What Makes a Better Nanobody Against an Fe2+/Zn2+ Uptake Regulation Protein

Target, an Fe2+/Zn2+ uptake regulation protein from Eubacteriales: MNYSKQRETIYKILSGTKSHPTAEWIYEETKKVLPSVSLGTVYRNLGMLETAGLVKKVSTTLDTEHYDADVSPHAHFVCLKCGRIFDIFCDFDEVNKAATLKGFRTLSAELTATGCCPDCAHQIDTSDGLSSENI

Starting nanobody, numbered sequentially along the chain: QVQLVESGGGLVQAGGSLRLSCAASGFTGKIVYMAWYRQAPGKEREWVAAINTFNGVIRYADSVKGRFTISRDNAKNTVYLQMNSLKPEDTAVYYCNVRTLSEDSGRPEYWGQGTQVTVSA

Every structure and every effect on binding here is computed rather than measured.

1. The binder's CDR3 residue Glu103 lies against target Asn2, Tyr3 and Ser4, hydrogen-bonding to Tyr3's backbone, while Ser105 has no steady partner. What would you expect from Glu103Asp with Ser105Pro? Prediction: stronger binding, and this becomes the working design. Asp103 only brushes target Ser4 and Arg7, and Pro105 grazes Thr51. These contacts do not explain the gain, though proline may stiffen the loop.

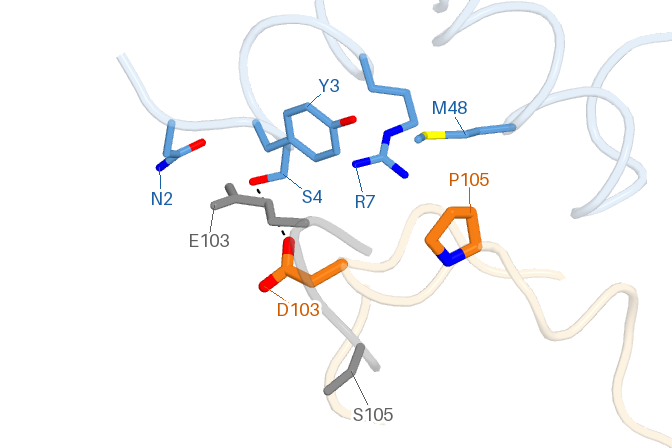
Glu103Asp and Ser105Pro near target Tyr3 and Arg7, with old side chains gray, new ones orange and target residues blue. In every panel, a dashed line is a polar contact in that particular model; the discussion ignores those that don't recur across predictions.

2. In CDR1, Tyr33 rests on target Val71 and hydrogen-bonds to Ser72. Does Tyr33Glu help or hurt? Prediction: it hurts badly. Glu33 finds no lasting contact, and binder Leu101 leaves target Leu54. A carboxylate is probably a poor substitute for a ring against nonpolar valine.

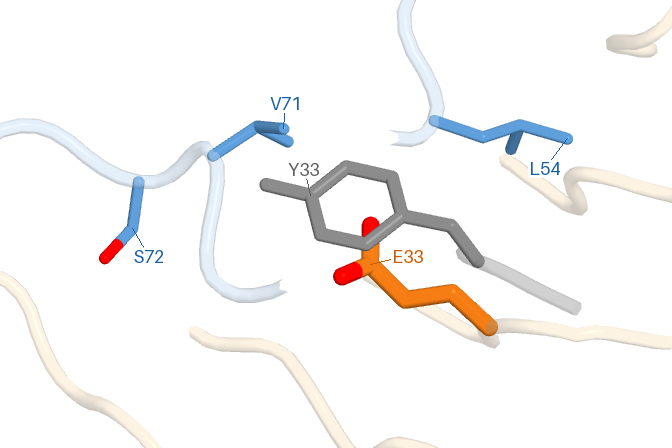
Tyr33Glu beside target Val71 and Ser72.

3. In CDR2, Arg59 forms a salt bridge with target Asp70 and lies against Ser72 and Phe89. Is Arg59Ser an improvement on the working design? Prediction: no, a large step backward. Ser59 just reaches target Ser72, apparently lacking both the charge and the length this site needs.

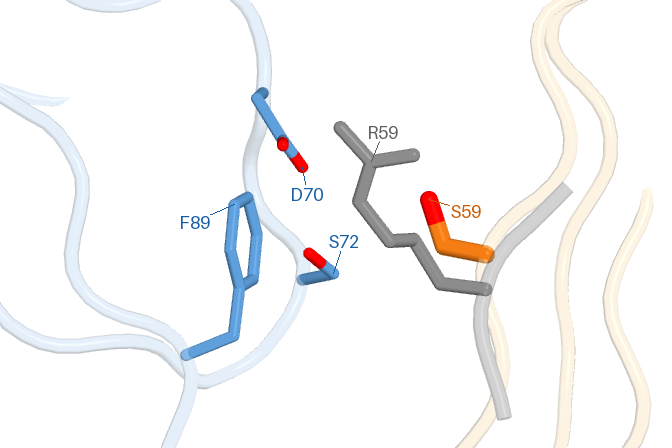
Arg59Ser with target Asp70, Ser72 and Phe89.

4. Tyr33 holds target Val71 and Ser72. In CDR3, Leu101 contacts target Arg7, Glu8 and Leu54, and Pro108 skims Thr51 and Ala52. Are Tyr33Phe, Leu101Ile and Pro108Arg together harmful or helpful? Prediction: very harmful. No reliable bound arrangement emerges. The missing hydroxyl, altered branching or bulky new charge could each be responsible.

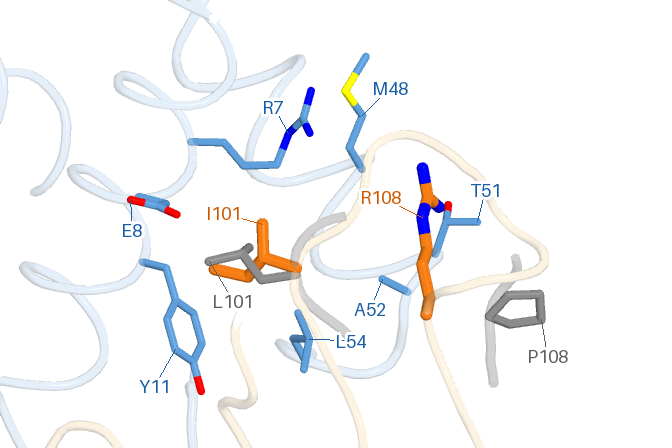
Leu101Ile and Pro108Arg near target Glu8, Ala52 and Leu54.

5. CDR1's Val32 touches target Tyr11 and Leu54, Tyr33 holds Val71 and Ser72, and CDR2's Phe54 covers Glu8, Tyr11 and Lys12. Which binds more strongly, the working design or one with Val32Phe, Tyr33Ser and Phe54Asn? Prediction: the working design, by far. The variant cannot be placed with confidence. Losing two rings while crowding position 32 is a plausible cause, but the effects cannot be separated.

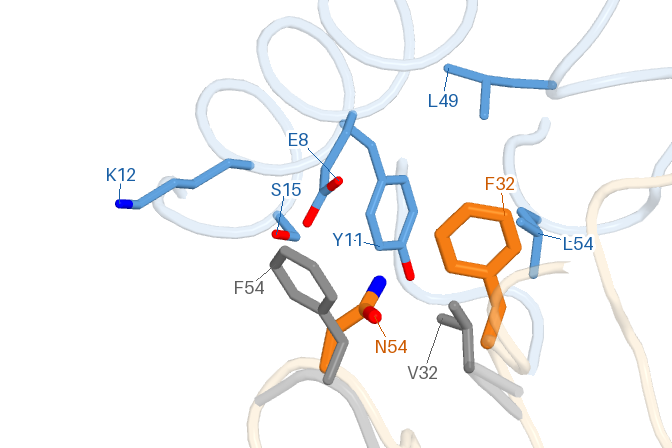
Phe54Asn and Val32Phe, laid onto the earlier design's pose, near target Tyr11 and Leu54.

6. In CDR3, Ser102's backbone hydrogen-bonds to target Arg7, Pro108 skims Thr51 and Ala52, and Glu109 has no steady partner. Could Ser102Ala, Pro108Ala and Glu109Asn weaken the interaction? Prediction: unlikely; they should strengthen it, and all three enter the working design. Ala102 lightly touches target Asn2 and Arg7. Ala108 settles on Ala52, Asn109 grazes it, and Pro105 now presses on Thr51 and Ala52. The loop seems to fit this patch more closely, though no single mutation can take the credit.

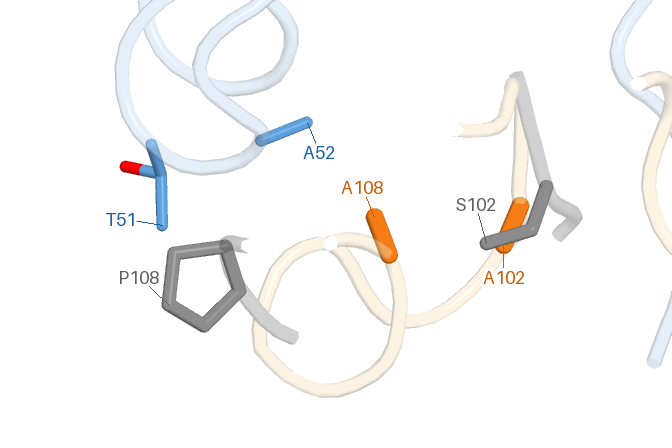
Ser102Ala and Pro108Ala with target Thr51 and Ala52.

7. Phe54 covers target Glu8, Tyr11 and Lys12, neighboring Asn55 hydrogen-bonds to Ser15's backbone, and CDR3's Asp104 brushes Met1. What would you expect from Phe54Asp, Asn55Val and Asp104Gly? Prediction: much weaker binding. Asp54 still touches target Lys12 but brings negative charge near Glu8. Val55 scarcely meets Ser15, and Gly104 has no steady contact. Repulsion, lost ring packing and the missing hydrogen bond may all contribute.

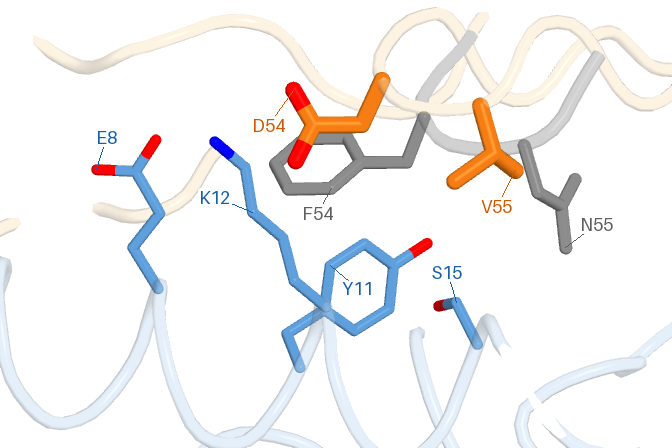
Phe54Asp and Asn55Val with target Glu8, Tyr11, Lys12 and Ser15.

8. Arg59 pairs with target Asp70, Leu101 lies against Glu8 and Leu54, and Asp104 brushes Met1. Do Arg59Phe, Leu101Val and Asp104Leu help or hurt? Prediction: they hurt severely. No dependable complex is found. Removing the salt bridge is a likely cause, given design 3, although the other mutations may add to the loss.

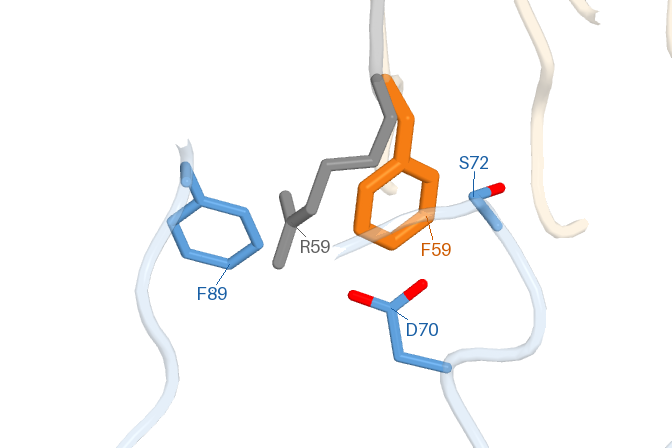
Arg59Phe, laid onto the earlier design's pose, with target Asp70, Ser72 and Phe89.

9. CDR1's Lys30 touches target Tyr3 and forms a salt bridge with Glu8. Is Lys30Pro an improvement? Prediction: no, it is on par, so Lys30 stays. Pro30 keeps the Tyr3 contact without the salt bridge. That charge pair may contribute little, or proline's rigidity may offset its loss.

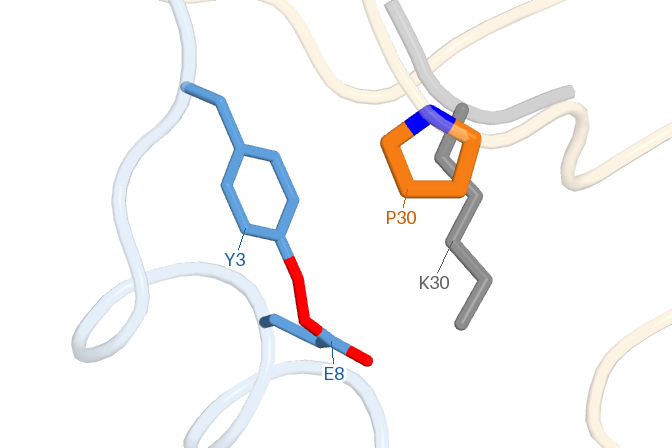
Lys30Pro with target Tyr3 and Glu8.

10. Val32 sits against target Tyr11 and Leu54. Is Val32Gly harmful or helpful to the complex? Prediction: helpful, and it joins the working design. Gly32's backbone hydrogen-bonds to target Tyr11. Binder Leu101 gains a backbone hydrogen bond to target Arg7 and a contact with Leu49, while Asn55 closes on Ser15. Removing the side chain probably lets the surrounding loops sit closer.

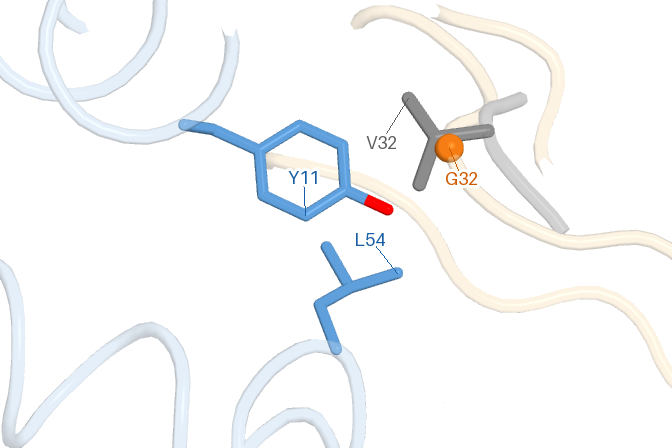
Val32Gly beside target Tyr11 and Leu54.

11. Asn55 rests on target Ser15 and hydrogen-bonds to its backbone. Which binds more strongly, Asn55Lys or the working design? Prediction: the working design. Lys55 touches target Ser15 and Gly16 without that hydrogen bond. Binder Leu101 also loses its bond to target Arg7, and framework Glu44 trades a salt bridge with target Arg105 for a hydrogen bond to Thr100. Asparagine's short amide seems better matched to this backbone.

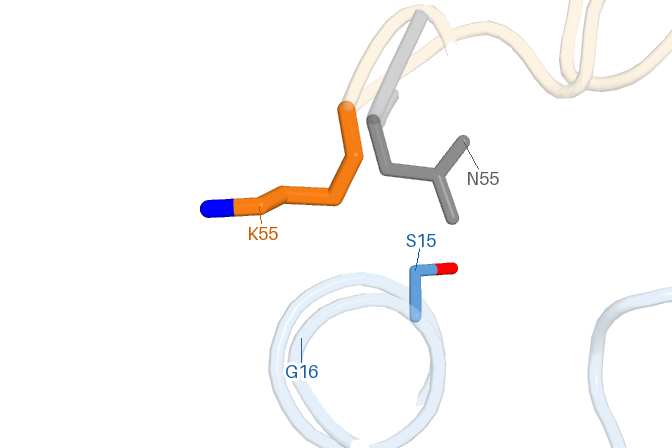
Asn55Lys with target Ser15 and Gly16.

12. Arg59 now hydrogen-bonds to the backbone of target Pro73, alongside its contacts with Asp70, Ser72 and Phe89. Could Arg59Trp weaken the interaction? Prediction: yes, greatly. Trp59 hydrogen-bonds to target Asp70 and leans on it and Ser72, but the salt bridge is gone, as is binder Tyr33's bond to Ser72. Bulk and a neutral hydrogen bond apparently cannot replace arginine.

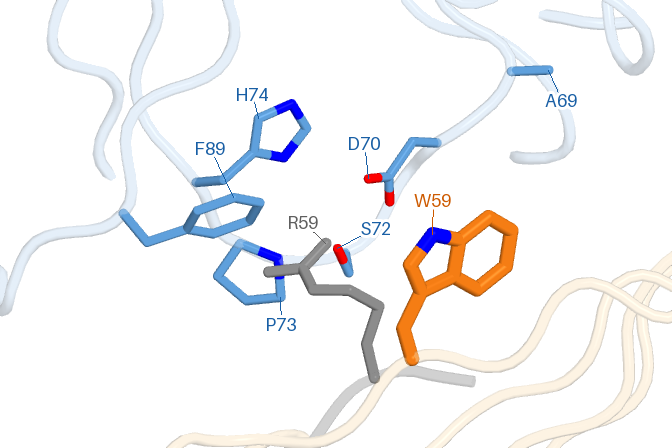
Arg59Trp among target Asp70, Ser72, Pro73 and Phe89.

13. Arg59 pairs with target Asp70, while Asp103 now forms a salt bridge with Arg7 and hydrogen bonds to the backbones of Asn2 and Tyr3. What would you expect from Arg59Tyr with Asp103His? Prediction: far weaker binding. No convincing bound structure results. Both charge pairs are removed at once, so Asp103's share of the loss is unknown.

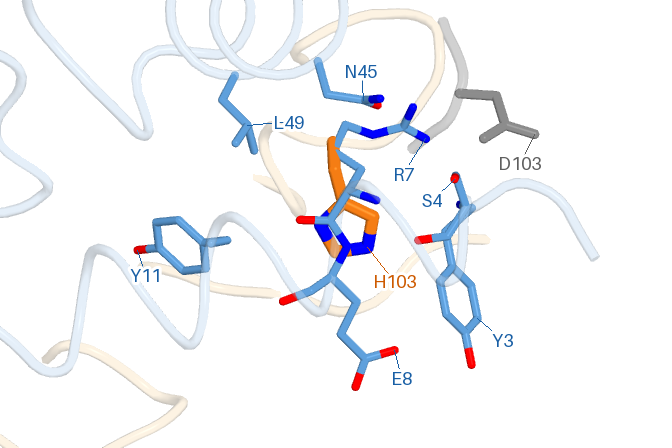
Asp103His, laid onto the earlier design's pose, near target Tyr3 and Arg7.

14. Gly32's backbone bonds to target Tyr11, and Arg59 engages Asp70, Ser72, Pro73 and Phe89. Do Gly32Tyr and Arg59Gln help or hurt? Prediction: they hurt considerably. Tyr32 hydrogen-bonds to target Glu8 and touches Tyr11 and Leu54, while Gln59 bonds to Asp70 and Ser72. However, binder Tyr33 and Asn55 lose their hydrogen bonds. The new contacts probably cannot repay the lost charge, and the ring may hold the loops away.

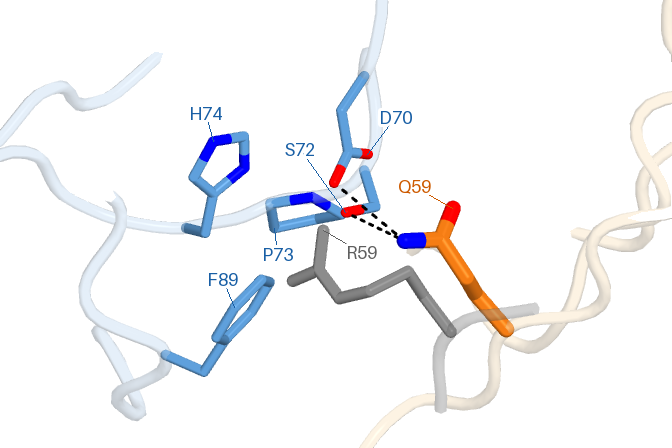
Arg59Gln with target Asp70, Ser72 and Phe89.

15. CDR3's Gly106 makes only glancing contact with target Thr51. Is Gly106His an improvement? Prediction: no, it is about equal, so Gly106 stays. His106 rests on target Thr51 and Leu101 gains contact with Arg7, but Asp103 loses its packing against Asn2. These small changes may cancel out.

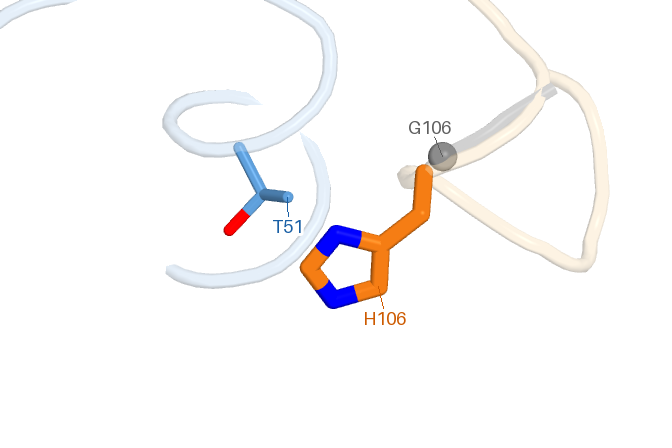
Gly106His beside target Thr51.

The best overall is design 10, carrying Val32Gly, Ser102Ala, Glu103Asp, Ser105Pro, Pro108Ala and Glu109Asn. Its modelled interface is confident, and it is predicted to bind far better than the starting nanobody.

Final sequence: QVQLVESGGGLVQAGGSLRLSCAASGFTGKIGYMAWYRQAPGKEREWVAAINTFNGVIRYADSVKGRFTISRDNAKNTVYLQMNSLKPEDTAVYYCNVRTLADDPGRANYWGQGTQVTVSA

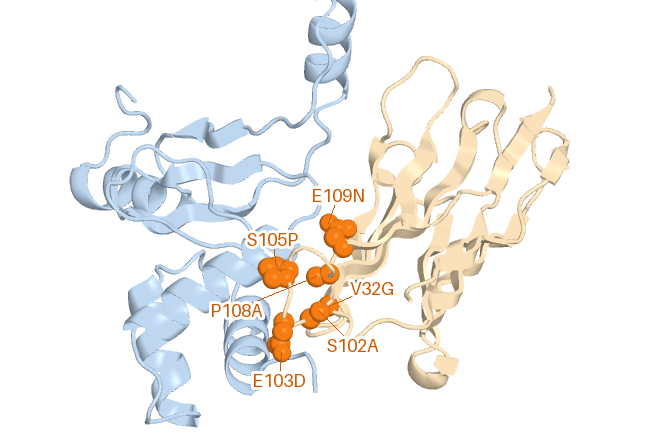
The final complex, with the target pale blue, the binder pale orange and side chains that differ from the start as orange spheres.

What does this target want from a binder? At its loop from Asp70 to Pro73, the predictions favor the long, positive binder Arg59 and the ring and hydroxyl of Tyr33. Every design replacing either fares far worse. Framework Trp47 also covers this loop, though it is never varied.

Along the target helix bearing Glu8, Tyr11 and Ser15, they favor glycine at binder position 32 and a short hydrogen-bonding amide at 55. Aromatic Phe54 and nonpolar Leu101 look worth keeping, although both are changed only alongside other mutations. In CDR3, the favored combination places acidic Asp103 by target Arg7 and compact Pro105 and Ala108 against Ala52. Binder positions 30 and 106 each tolerate the one substitution tried.

The predictions argue against neutral replacements at binder position 59, acid at 33, lysine at 55 and, less certainly, acid at 54 or bulk at 32.